# Tuning a minibinder against a cupin domain

The target was a cupin type-2 domain-containing protein, and the sequence used here may cover just one domain of it.

Target sequence: MKKVHENDLEWRNGDSGVKYLMRGPSIDWGLILLKPGEMMGAKAHGHNIIDETFYFMEGDGVMIIDDKEYPAPQGSVFLCEPKEMHNIRNGSDKDLKIVFIKGDYQPDDKI

Starting minibinder, 76 residues: GLPEKYSLEEVEKIALENIDKLREVYREVKGAPPKLPQMDLTDAYYDIAEANGMPERRISSAHVIEALKRIAGKLQ

The site lay mostly on two target loops, one around E10, W11, R12 and N13, the other running from E38 to K43. Strand residues, including Y20 and R23, also contributed. All structures and outcomes below came from computational predictions of the interface, not from measurements.

Each mutant was built on the best design so far, the current lead, and compared with it. Substitutions always refer to the binder.

## K35→S and I65→F

This pair loosened the binder's predicted hold. In helix 2, serine gave up the lysine's contact with target E38, while in helix 3, phenylalanine met target N13 as isoleucine had. Binder S61 also lost its hydrogen bond to the backbone of target W11. Either substitution could have been responsible.

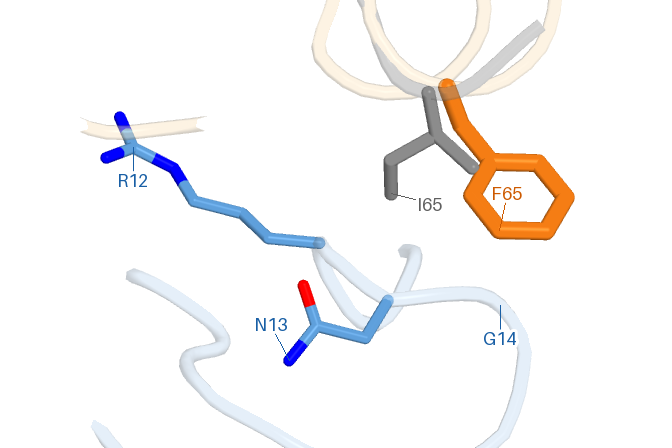
I65→F near target R12, N13 and G14 (blue), with the old side chain gray, the new one orange and the old binder overlaid on the new pose. In every panel, a dashed line is a polar contact in that particular model; a bond that most other predictions lack is treated as absent in the text.

## S61→H

With S61→H, the modelled interaction lost a great deal of strength. This helix 3 serine had hydrogen-bonded to target E10 and the W11 backbone while resting against R12. The mutant could not be placed reliably, perhaps because a ring fitted poorly where a small hydroxyl had sat.

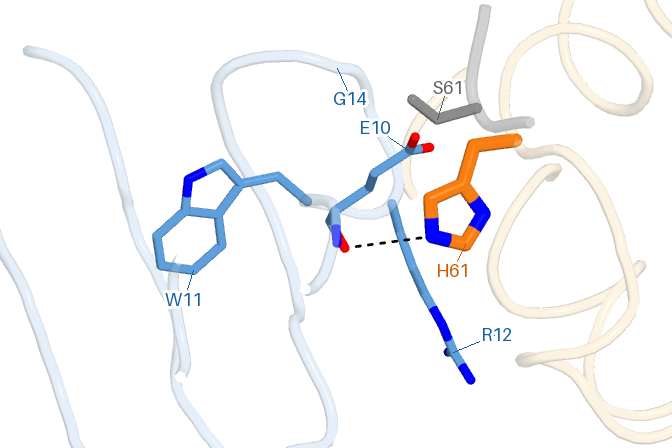
S61→H beside target E10, W11 and R12.

## D40→E and Y46→V

This mutant showed far poorer predicted binding. In helix 2, D40 had lain against target G41 and A42, hydrogen-bonding to the latter's backbone, and Y46 had leaned on target R12. A longer acid or a missing ring might each have disturbed the fit, but no dependable pose emerged.

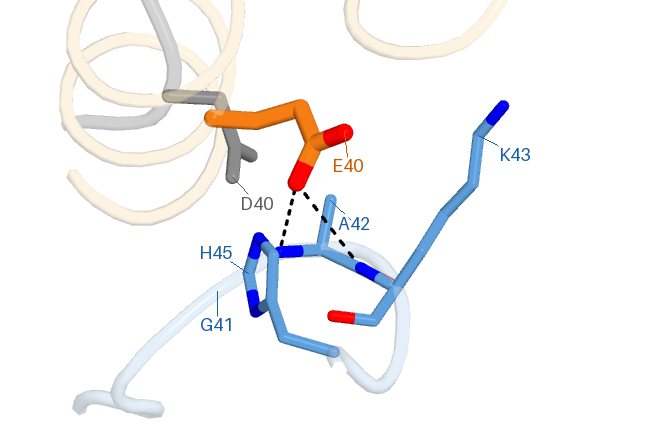
D40→E beside target G41, A42 and K43.

## S61→D

The S61→D mutant was predicted to bind much less strongly than the current lead. Its placement was uncertain, but swapping a hydrogen-bond donor for a negative charge beside target E10 plausibly brought repulsion.

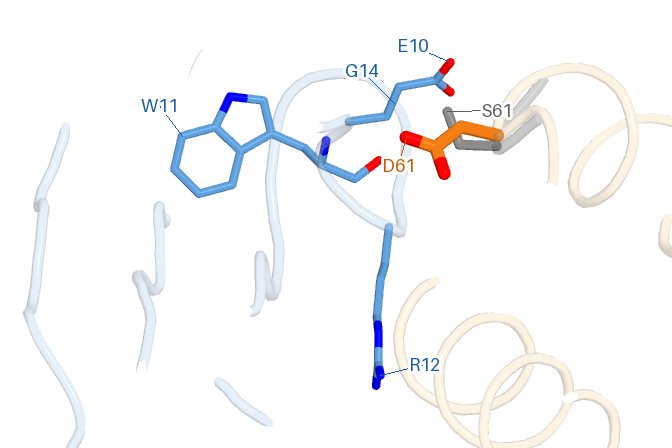
S61→D near target E10, W11 and R12, with the mutant overlaid on the earlier pose.

## P37→I and R57→E

Together, these appeared beneficial to computed binding, and both were carried forward. Neither position, in helix 2 and a loop respectively, touched the target steadily before or after. Binder L36 gained contact with target A42, suggesting an indirect effect that could not be assigned to either substitution.

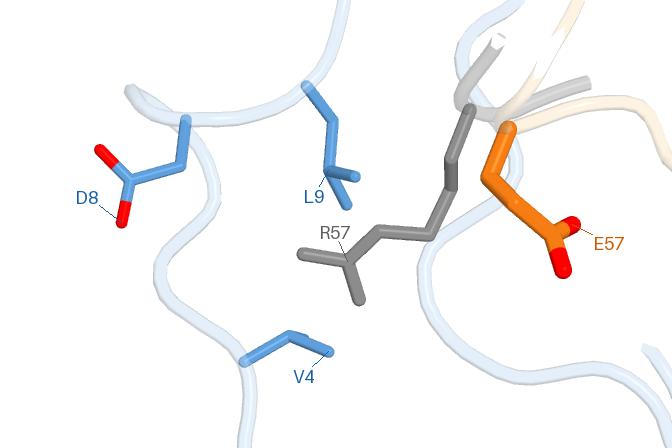
R57→E with target V4, D8 and L9.

## D43→N and E56→D

These left the predicted hold about as it was. In helix 2, neutral N43 lost the salt bridge to target R12 and only grazed R12, V18 and M40. The shortened loop acid, D56, still paired with target R12 and R23. The current lead stayed.

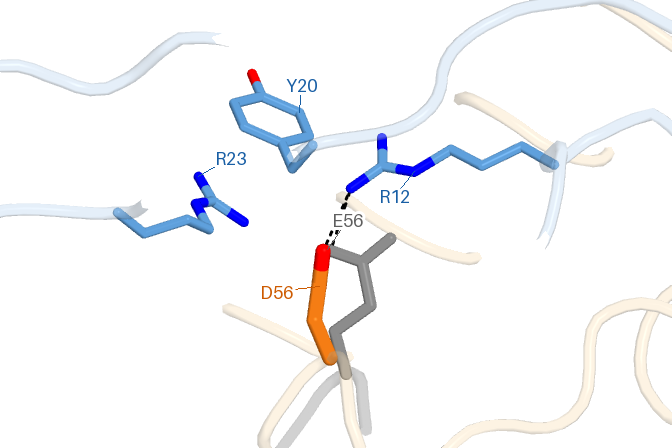
E56→D beside target R12, Y20 and R23.

## P55→S

The modelled interaction kept roughly its strength with P55→S, which was not adopted. Neither residue at this loop position made lasting contact with the target.

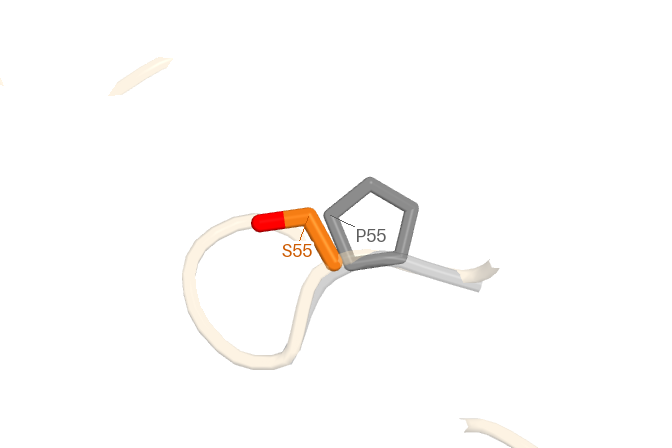
P55→S, with no target residue near enough to draw.

## M39→I and E56→D

This mutant showed essentially unchanged predicted binding and was set aside. Binder M39 in helix 2 had rested on target N13, whereas branched isoleucine only brushed the surface. D56 kept both salt bridges. Elsewhere, binder L2 and T42 gained contacts, but binder Q38 lost its hydrogen bond to target N13 and binder E50 approached the like-charged target D28. These changes may have cancelled out.

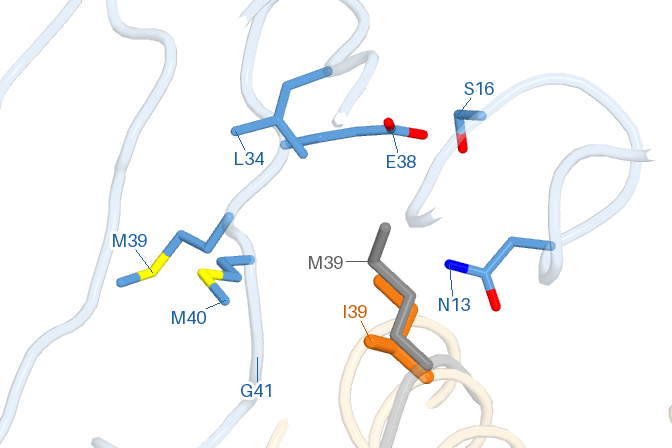
Binder M39→I among target N13, M39, M40 and G41.

## D40→T and S61→R

This mutant was expected to bind far less strongly than the current lead. Both original residues had hydrogen-bonded to target backbone, one on each loop. Arginine may have been too bulky, but with two substitutions and no trustworthy pose, the cause remained open.

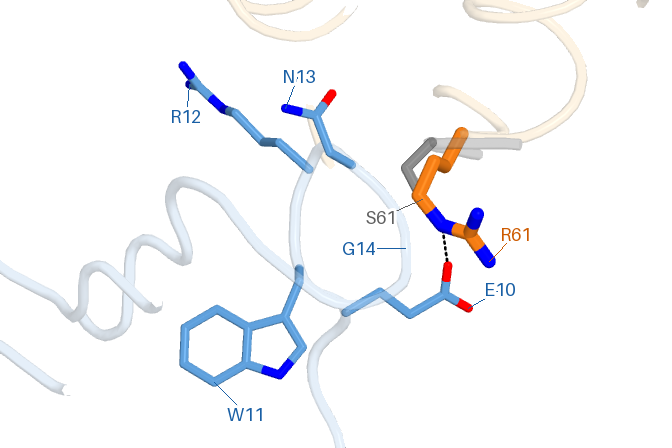
S61→R near target E10, W11, R12 and N13.

## D43→N

Alone, D43→N appeared inconsequential for predicted binding, and the current lead stood. The salt bridge to target R12 became a hydrogen bond, and binder E56 gained contact with target Y20. A neutral polar group seemed sufficient here.

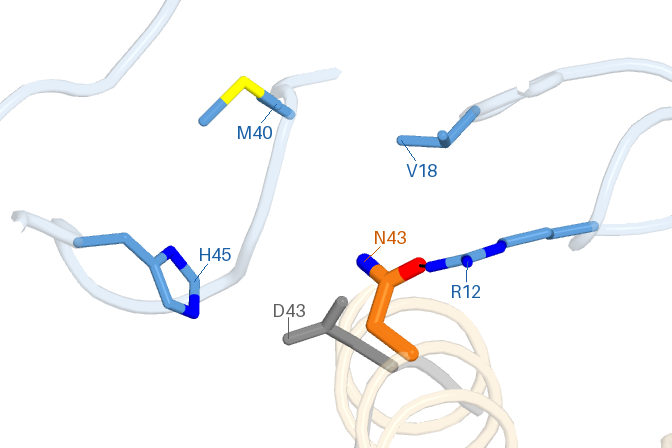
D43→N beside target R12, V18 and M40.

## V29→I and S61→N

These left the modelled hold looser. In helix 1, I29 kept the valine's contacts with target A42 and K43, and N61 still hydrogen-bonded to target E10 and W11. Binder K35 gained hydrogen bonds to target N13 and S16, but the salt bridges from binder K5 to target E10 and binder E50 to target R23 vanished. The larger side chains may have shifted the binder.

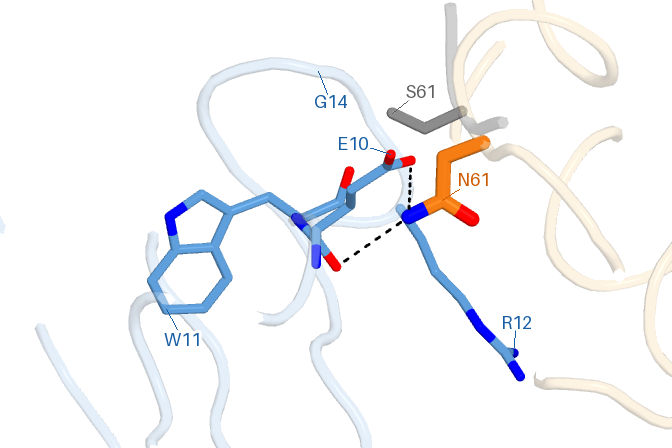
S61→N beside target E10, W11 and R12.

## E28→D

The computed interaction held about steady with E28→D, which was not kept. In helix 1, glutamate had formed a salt bridge with target K43, which the shorter aspartate scarcely reached. Binder T42 also replaced Q38 in hydrogen-bonding to target N13. The bridge seemed dispensable.

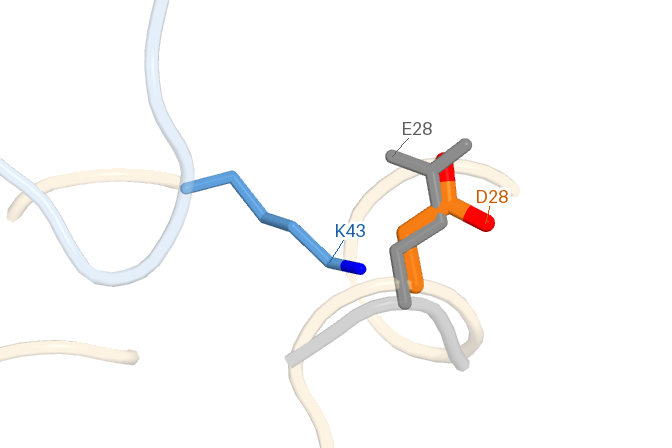
E28→D beside target K43.

## L36→Y and D40→L

This mutant showed much poorer predicted binding. In helix 2, Y36 kept contact with target M39, exchanged A42 for E38 and hydrogen-bonded to the G41 backbone. L40 still lay against target G41 and A42, but its nonpolar side chain could not reproduce the aspartate's hydrogen bond. Binder K5 and K35 also lost salt bridges, so lost polar contacts may have outweighed the gains.

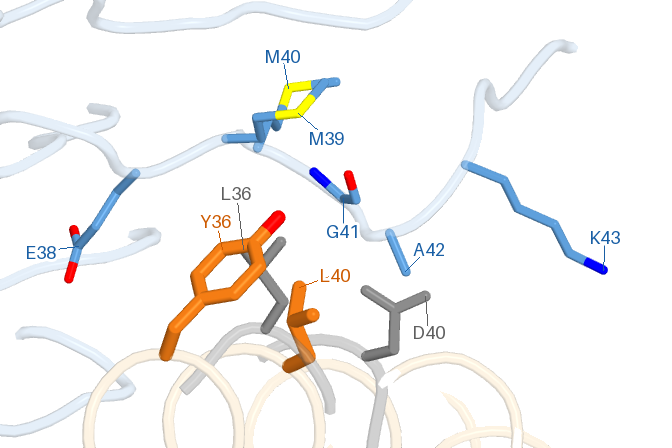
L36→Y and D40→L along target E38 to K43.

## K5→R and L36→M

This mutant was predicted to bind about as strongly as the current lead and did not replace it. In its loop, R5 preserved the salt bridge to target E10, and M36 covered target M39 and A42 as leucine had. Both conserved the original chemistry.

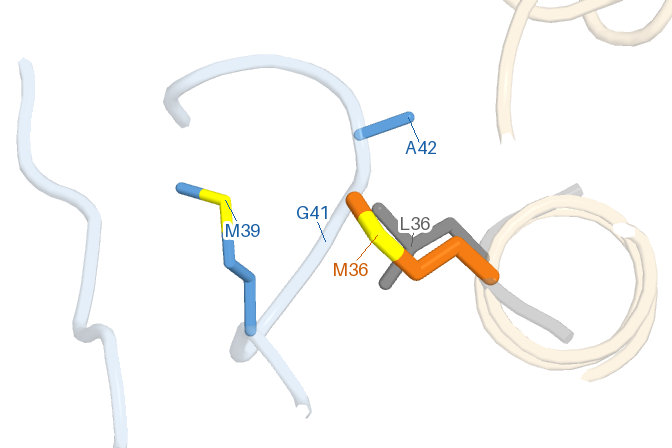
L36→M beside target M39, G41 and A42.

## D43→N and A49→L

This pair appeared to benefit modelled binding and became part of the current lead. N43 again traded a salt bridge for a hydrogen bond to target R12, while binder M39 and E56 gained contacts with target G17 and Y20, respectively. Since D43→N alone had been neutral, A49→L probably made the difference. Position 49 in helix 2 had no stable target contact either way, so the mechanism was unclear.

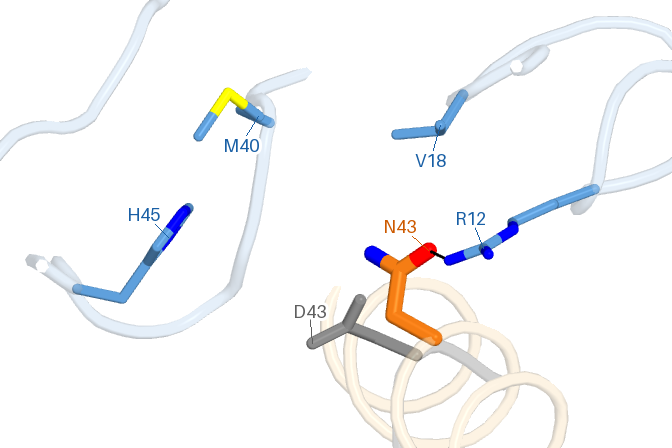
D43→N with target R12, V18 and M40.

## E56→D

On this background, E56→D tightened the predicted hold and was kept. The shorter acid retained target R12 but released R23 and Y20. Binder D47 gained a salt bridge to R12, while binder S61 stopped leaning on that arginine. R12 may have settled more favorably among the acids. Earlier mutants containing E56→D had been neutral, so the benefit seemed to depend on context, possibly binder L49.

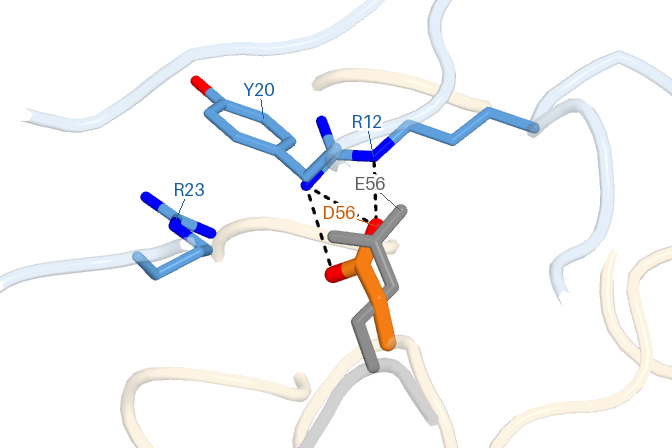
E56→D with target R12, Y20 and R23.

## L2→N and L36→T

The modelled interaction stayed about as strong, and neither substitution was retained. In a loop, N2 only skimmed target D8, where leucine had rested. T36 touched target G41 and A42 instead of M39 and A42. New contacts, including a hydrogen bond from binder T42 to target N13, may have offset lost packing.

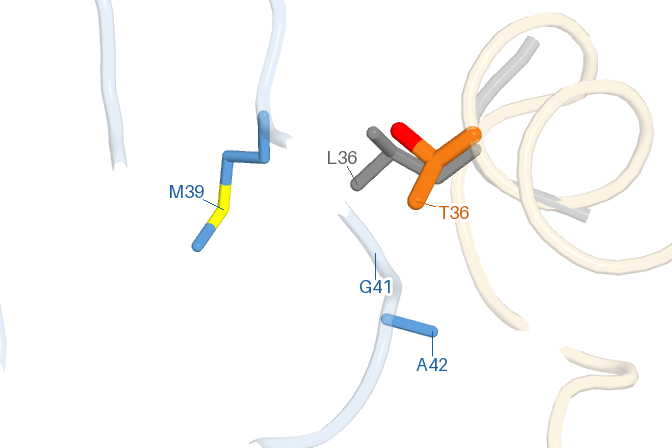
L36→T beside target M39, G41 and A42.

## Y45→L

The Y45→L mutant showed poorer computed binding. Neither residue at this helix 2 position engaged the target steadily. Despite some new packing elsewhere, binder D47 lost its bridge to target R12 and binder M39 left target G17. The tyrosine may have supported the interface indirectly.

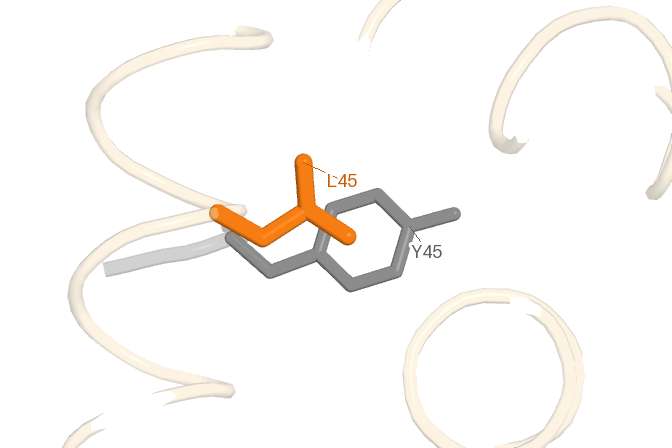
Y45→L, with no target residue close enough to show.

## The final design

The best design carried P37→I, D43→N, A49→L, E56→D and R57→E. It was predicted to bind far better than the start, with a confidently modelled interface.

Final sequence: GLPEKYSLEEVEKIALENIDKLREVYREVKGAPPKLIQMDLTNAYYDILEANGMPDERISSAHVIEALKRIAGKLQ

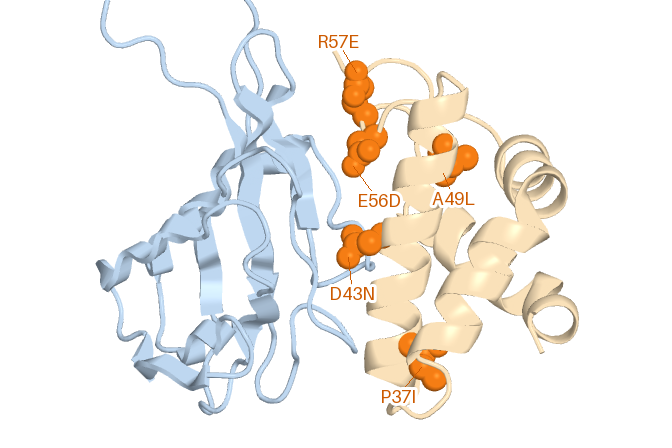
The final complex, with the target pale blue, the binder pale orange and the substituted side chains as orange spheres.

## What this target wanted

The predictions favored short polar side chains against the two target loops: binder S61 at target E10, and binder D40 at the backbone of target A42. They also favored surrounding target R12 with acids (D47, D56), an amide (N43) and an aromatic ring (Y46). Further charge pairs joined a basic residue at binder position 5 to target E10, and binder E50 to target R23.

Binder V29, L36, Q38 and M39 supplied packing, with moderately sized alternatives tolerated at 36 and 39. Positions without direct contact also seemed to matter, so the predictions favored keeping binder Y45, L49 and the I37/E57 pair.

Above all, they argued against larger or charged residues at binder position 61, and against replacing D40, although that residue was only ever changed alongside another.